# A nanobody against the strand edge and helix of a DUF1292 protein

A lone tyrosine stands out in this acidic site, on a helix near the end of the chain and close to an exposed strand edge. It belongs to the target, a DUF1292 domain-containing protein from a Halanaerobiaceae bacterium.

Target sequence: MANEGTFWIDEEEGLLIIRDMDGVEDQFVIEDELFIDDNRYLILIPEESIDDAEAEAFVLKIINDQDEEVLTVIDDEEEFQMVKENYESLP

Starting nanobody: QVQLVESGGGLVQAGGSLRLSCAASGSGLIMDLMGWYRQAPGKQREVVATSTSSLTTNYADSVKGRFTISRDNDKNTVDLQMNNLKPEDTADYYCRANLWPTRSTFSIYWGQGTQVTVSS

The two are predicted to dock like this:
């Protein structure tokens, strides 16, 4: 179980939890979830800032790496523009 | 730091019109998305209309044909022209803006809200 960090989703609370190597947990509200071309993306807002007039949101991609789900950033410009456009166009 | 300042709400009779305005100040950057959301008592906040910096617009089905969003990138403003208002349009209306400095993060800004009340 120990690694560079782990995550899991609390479906009941709508949260994503990340636990670092020191056991410190950070909680994120899953503000939105996108499925684009069989890829899954999460829009995350730190739980402590969800009601603020200004919040920083994070975009992460869930991928399967050797039968394990991992979180990664979007590092392809075309993929990023597609995700951004999809997110900003949805009602 | 970015601040959104809303104006234009008020009380209006059904069938009437109002124009909401929102100005973003504080950064000098053109927002990637600006738009209007609303929240009626006891309901979740919902999107009304949005406009991208390239002026692509989206509307909730319930307001199509009655509301028009317009955006001025030079002034960093977004307006919502609301025509043929109905009692069900009664809500607090919130300006929202997004700014994407990177591919991994973006900032979400909300205004303070302006009340629209439509009487029958």
């Amino acid at each position: 179980m120990a690694n560079e960090g782990t995550f899991w989703i609390d479906e009941e609370e709508g949260l994503l939890i990340i636990r670092d190597m020191d056991g410190v947990e950070d909680q994120f509200v899953i503000e939105d979830e996108l499925f684009i071309d069989d890829n899954r993306y999460l829009i995350l807002i730190p739980e402590e800032s969800i009601d603020d007039a200004e919040a920083e949101a994070f975009v992460l991609k869930i991928i399967n790496d050797q039968d394990e789900e991992v979180l990664t950033v979007i590092d392809d410009e075309e993929e990023f523009q597609m995700v951004k456009e999809n997110y900003e166009s949805l009602p | 730091q970015v601040q959104l300042v809303e104006s234009g709400g008020g009380l209006v009779q059904a069938g009437g019109s109002l124009r909401l305005s929102c100005a973003a100040s504080g950064s000098g950057l053109i927002m990637d998305l600006m738009g209007w959301y609303r929240q009626a008592p006891g309901k979740q906040r919902e999107v009304v209309a949005t406009s991208t910096s390239s002026l692509t617009t989206n509307y909730a089905d319930s307001v199509k044909g009655r509301f028009t969003i317009s955006r001025d990138n030079d002034k960093n403003t977004v307006d919502l022209q609301m025509n043929n208002l109905k009692p069900e349009d009664t809500a607090d209306y919130y300006c929202r803006a997004n700014l994407w400095p990177t591919r991994s993060t973006f900032s979400i800004y909300w205004g303070q809200g302006t009340q629209v009340t439509v009487s029958s």

All structures and outcomes here are computed, not measured, and real binding may differ. Numbering runs sequentially along each chain and follows no antibody scheme. Replacements are always in the binder, and each mutant is compared with the incumbent, the best design so far.

## CDR3 along the helix and strand

The first mutant is N98G/W100E. N98 only grazes target Y87 and E88, while W100 lies against target V59, F80, K84 and E88 and hydrogen-bonds to E88. Predicted binding is greatly reduced, and no reliable pose emerges. Trading a large ring for a carboxylate beside an acidic helix is a likely cause, though glycine may also loosen the loop.

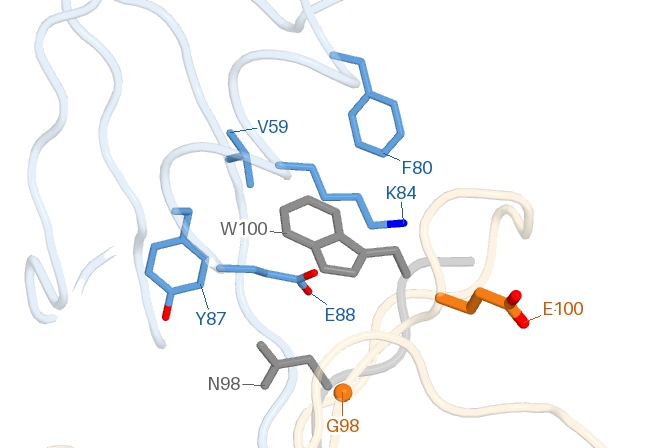
N98G/W100E laid onto the earlier pose near target V59, F80, K84, Y87 and E88, with old side chains gray, new ones orange and target residues blue. Only one of the repeated predictions is pictured each time, with dashes for its possible hydrogen bonds; the description keeps to bonds found in a majority of the models.

In S107T/I108S, the old S107 brushes target A55, and I108 rests on target I45 and A57 while pairing its backbone with A55. This mutant is predicted to bind far more weakly and cannot be placed with confidence. A polar serine may suit that nonpolar patch poorly, but the two replacements are not separated.

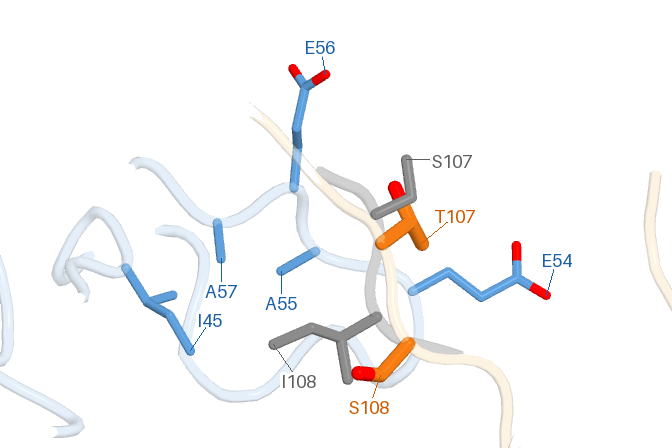
S107T/I108S beside target I45 and E54 to A57.

T105S/S107L changes T105, which lies against target E56 and F58, together with the lightly engaged S107. The modelled interface improves, and this becomes the incumbent. S105 keeps both contacts and adds a hydrogen bond to E56, against which L107 now also rests. Either addition could account for the gain.

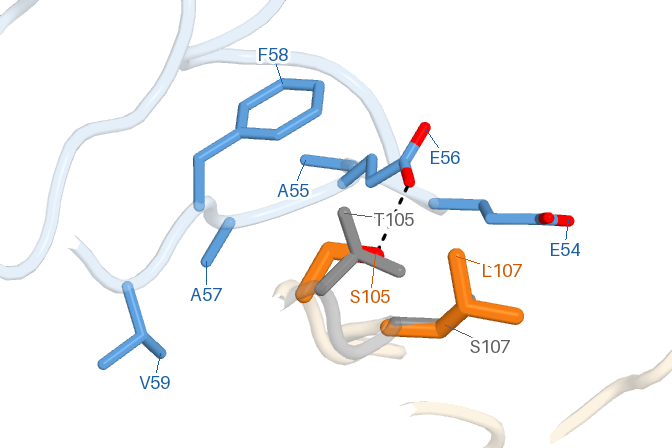
T105S/S107L along target E54 to V59.

L107F puts a ring in place of the leucine on target E56. Predicted binding is improved, so F107 is carried forward. It still meets E56, and binder N98 gains a hydrogen bond to target E88. The broader side chain may cover the strand better, although the contacts offer no clear explanation.

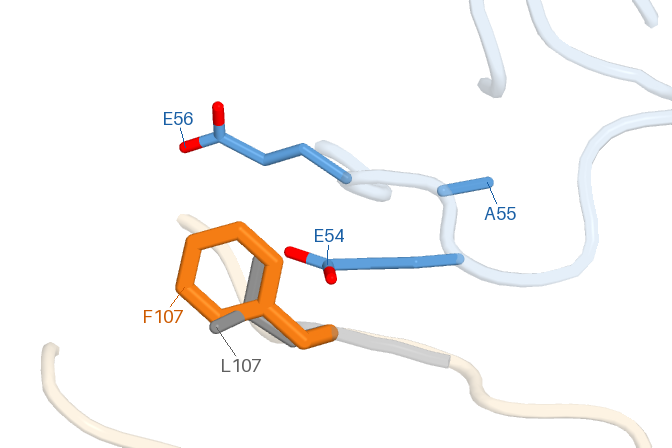
L107F beside target E54, A55 and E56.

N98D/P101L replaces that hydrogen-bonding asparagine and a proline with no lasting target contact. The modelled interaction gets stronger, and both replacements join the incumbent. D98 loses the bond and merely skims target Y87, as L101 does target E56. Elsewhere, binder R103 reaches target D75 and binder S104 bonds to the backbone of target I74, while binder W100 loses its packing against target E88. A resettled loop may explain the gain.

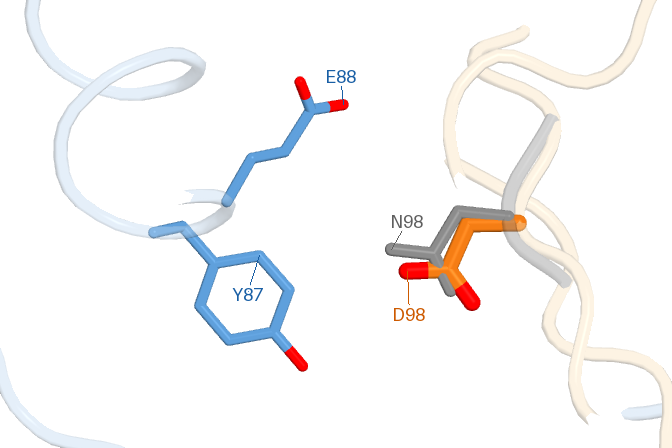
N98D near target Y87 and E88.

## Polar contacts and the nonpolar patch

D32G/R96I removes two charges. D32, in CDR1, forms a salt bridge with target K84 but sits near the like charge of E88, and R96, in CDR3, hydrogen-bonds to target Y87. The modelled interface deteriorates sharply. The bridge and the bond vanish, as does the bond from binder W100 to target E88. New helix contacts from binder M31, T52 and S53 apparently cannot compensate.

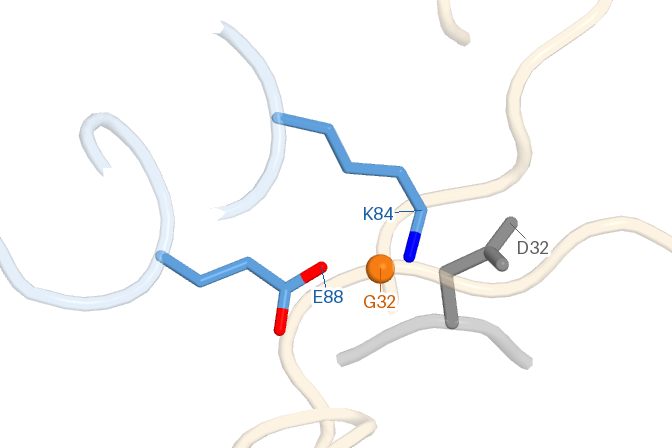
D32G near target K84 and E88.

I108V trims one carbon from the side chain resting on target I45 and A57. Predicted binding is essentially unchanged, and the incumbent keeps isoleucine. Valine loses that packing but preserves the backbone bond to target A55, suggesting that a smaller nonpolar, strand-favoring residue is enough.

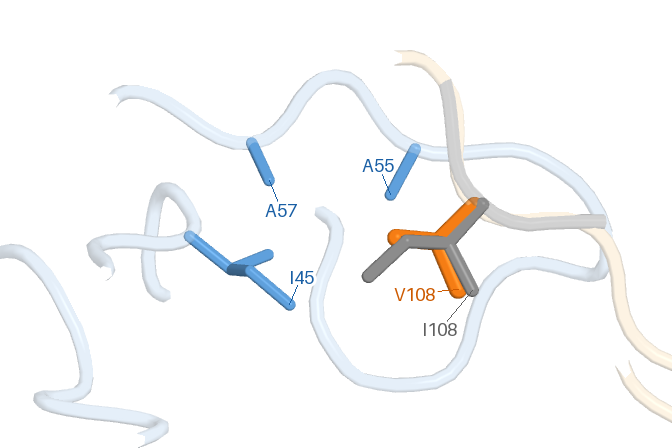
I108V beside target I45, A55 and A57.

S104E/I108E changes the same isoleucine along with S104, which pairs with the backbone of target V59, touches V73 and bonds through its hydroxyl to the V59 and I74 backbones. The modelled interaction gets much weaker. Backbone pairing survives at both positions, but the hydroxyl's bonds are gone, and E108 comes close to target E31 while bonding to Y87. Charge repulsion and the lost bonds could both contribute.

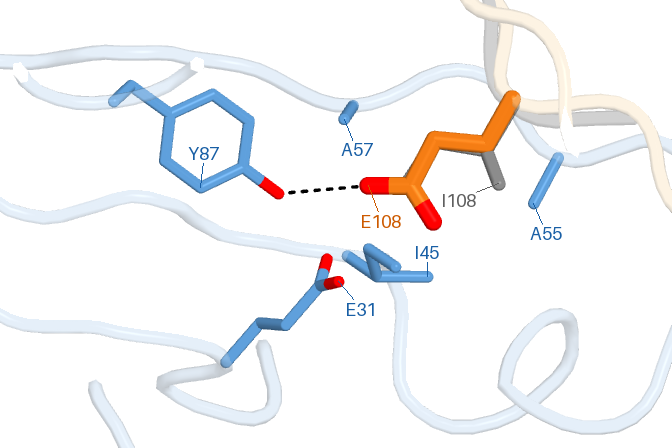
I108E among target E31, I45, A55, A57 and Y87.

## The target's tail and strand edge

N58T alters a CDR2 residue that now only brushes target E88 and S89. The mutant is predicted to bind about as tightly as the incumbent and is not adopted. Threonine makes glancing contact from target E88 to P91, probably too light to matter.

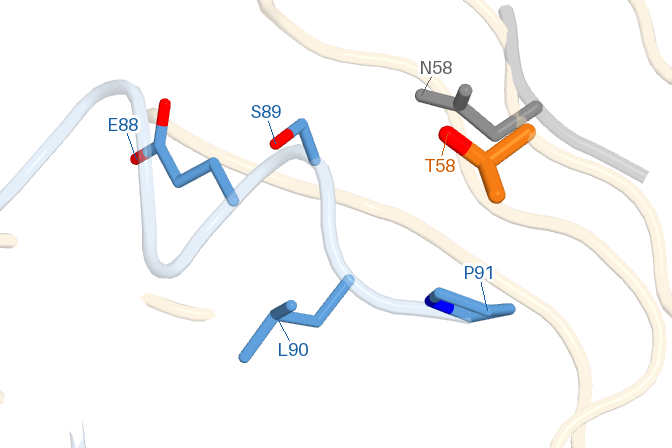
N58T near target E88 to P91.

F107T/Y109L removes two CDR3 rings, with F107 spanning target E54 to E56 and Y109 lying against E54. The modelled interface holds level, and the incumbent stays. Both new residues contact E54, and binder L101 settles against target E56. Neither position appears to require an aromatic side chain.

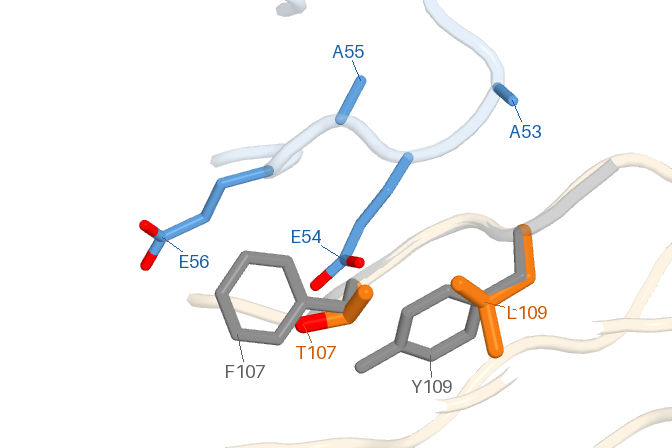
F107T/Y109L along target A53 to E56.

In T50M/F106R, the old T50 of CDR2 skims target E88 and L90. F106 sits among target I43, A57, V59 and Y87 and pairs with the A57 backbone. Predicted binding is severely reduced, with no dependable pose. Forcing a charge into this hydrophobic pocket is the likeliest cause, even on an acidic target, though methionine may share the blame.

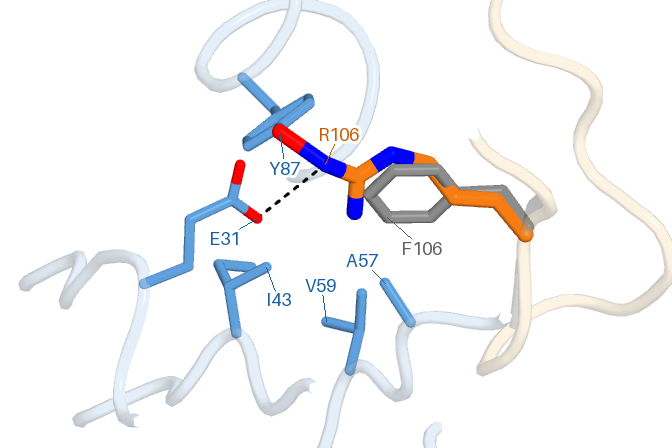
F106R with target E31, I43, A57, V59 and Y87.

R96L/S104R revisits the arginine bonded to target Y87 and the serine bonded to target V59 and I74. This mutant is predicted to bind more weakly. L96 has no stable contact, and R104 keeps the backbone pairing and its contact with target V73 but lacks the hydroxyl's bonds. Binder I108 also leaves target I45. The missing polar bonds plausibly matter, but neither position is tested alone.

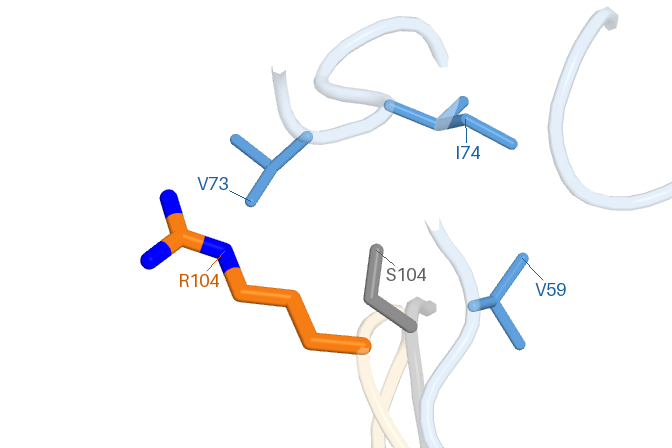
S104R beside target V59, V73 and I74.

## Around the helix and its flanking loops

R103P replaces a CDR3 arginine that lies against target D75 and F80 and forms a salt bridge with E77. Predicted binding is about unchanged, and arginine stays. Proline retains only the F80 contact, which suggests that the salt bridge contributes little overall.

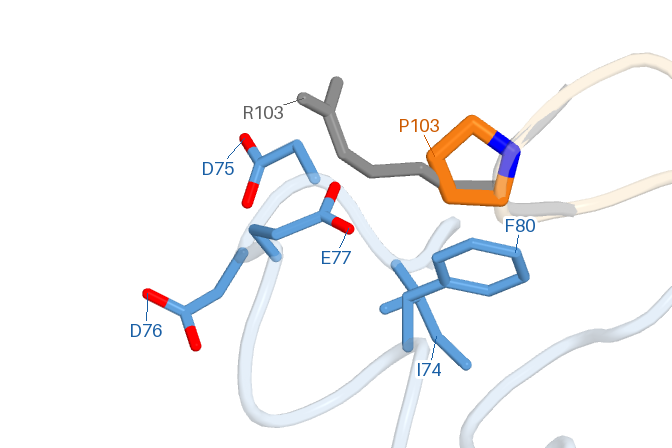
R103P near target I74 to E77 and F80.

R103F/F107Y exchanges the same arginine and adds a hydroxyl to the ring spanning target E54 to E56. The modelled interaction is about as strong as before, so neither replacement is kept. F103 spreads over target I74 to E77 and F80, while Y107 loses target A55. Gains and losses may cancel.

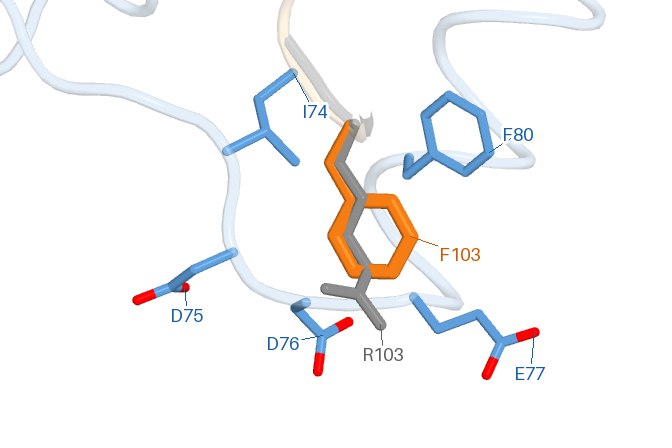
R103F beside target I74 to E77 and F80.

L33M/T52R changes two neighbors of target E88: L33 of CDR1 rests against it, and T52 of CDR2 grazes it. The modelled interface deteriorates. R52 now lies against E88 without forming a salt bridge, and M33 has no persistent contact. The arginine may be a poor substitute for the leucine's packing.

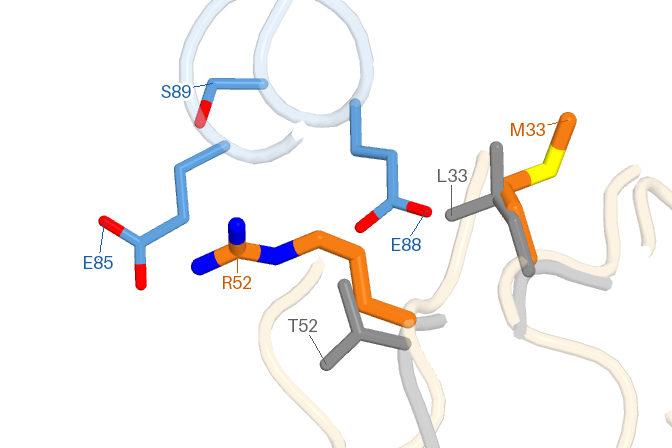
L33M/T52R near target E85, E88 and S89.

D32E/W100F lengthens the acid paired with target K84 and shrinks the ring that touches target V59, F80 and K84 and bonds to E88. The mutant is predicted to bind much more weakly. E32 keeps the salt bridge, but F100 loses V59 and the E88 bond, and binder S104 loses its contacts with target V73 and I74. Tryptophan's size and ring NH are probably missed, although D32E cannot be cleared.

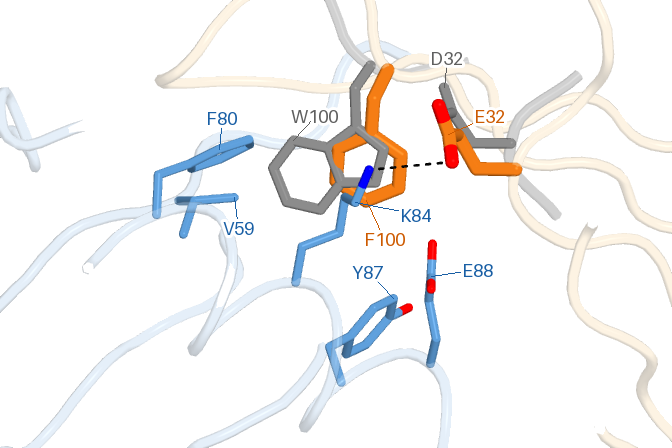
D32E/W100F with target V59, F80, K84, Y87 and E88.

R103F/F107L replaces the arginine at target D75, E77 and F80 and returns the residue spanning target E54 to E56 to leucine. Predicted binding is improved, making this the incumbent. F103 again covers target I74 to E77 and F80, L107 rests on E56, and binder N58 gains a bond to the backbone of target S89. This mutant differs from R103F/F107Y only at 107, so leucine is favored over tyrosine alongside F103. Since L107F helps in an earlier background, the preference at 107 may depend on the surrounding loop.

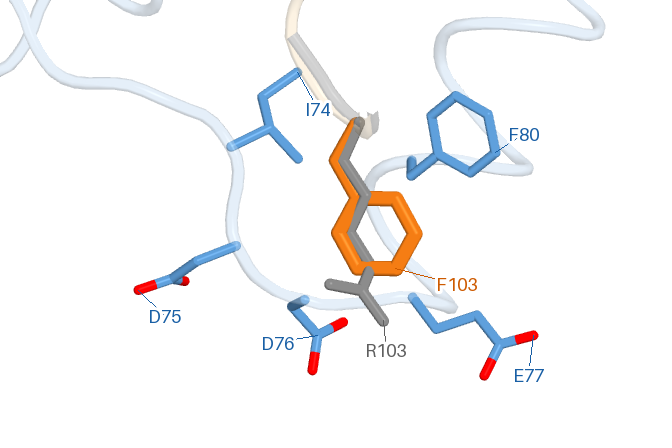
R103F with target I74, D75, D76, E77 and F80.

I30T/N58T changes a CDR1 residue with no lasting target contact and the asparagine that now bonds to target S89 and touches L90. Predicted binding is effectively unchanged, and the incumbent stands. T30 makes no stable contact and T58 only skims target E88 to P91, so the S89 bond seems dispensable.

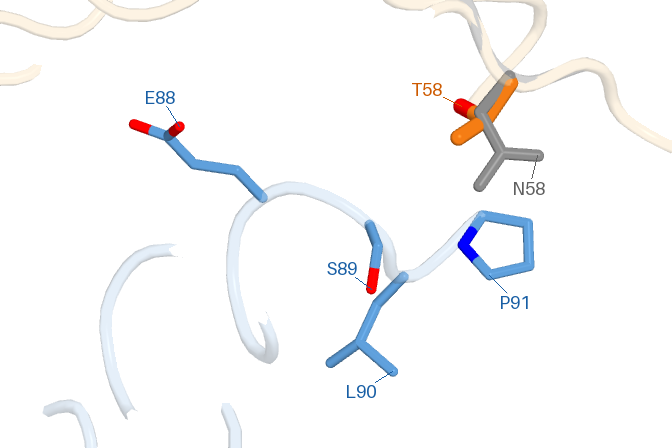
N58T beside target E88, S89, L90 and P91.

## The whole interface

The best design carries N98D/P101L/R103F/T105S/S107L. It is predicted to bind far more tightly than the starting nanobody, and its interface is modelled with confidence.

Final sequence: QVQLVESGGGLVQAGGSLRLSCAASGSGLIMDLMGWYRQAPGKQREVVATSTSSLTTNYADSVKGRFTISRDNDKNTVDLQMNNLKPEDTADYYCRADLWLTFSSFLIYWGQGTQVTVSS

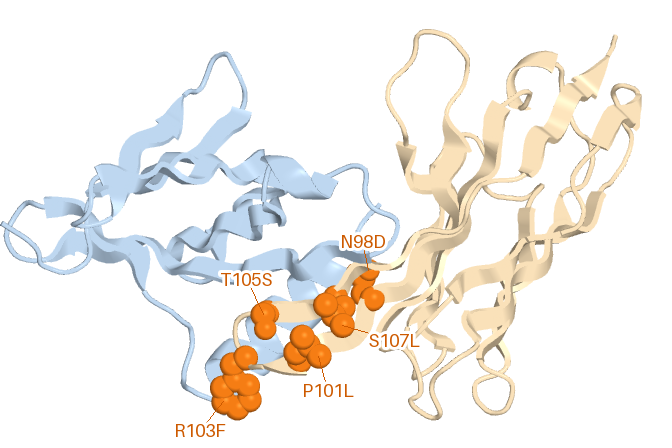
The final complex, with the target pale blue, the binder pale orange and side chains that differ from the start as orange spheres.

The predictions favor a CDR3 that extends the target's sheet, with the backbones of binder positions 104, 106, 108 and 110 bonded to target V59, A57, A55 and A53. On this frame they favor phenylalanine at 106 in the pocket by target Y87, isoleucine or valine at 108, a small hydroxyl at 104, and tryptophan at 100 reaching from strand to helix. An acid at binder 32 facing target K84, leucine at 33 and arginine at 96 also look worth keeping, the last meeting target E31 and Y87 in the final model. Most of these preferences are inferred from paired replacements.

Binder positions 58, 103, 107 and 109 allow more variety, and the best predicted combination includes F103, S105 and L107. The models disfavor mutants that put a charge at 100, 104, 106 or 108, shrink the tryptophan or make 108 polar. Despite the target's acidity, no mutant that introduces an arginine improves predicted binding, so nonpolar fit and well-placed hydrogen bonds look like better guides than opposite charge.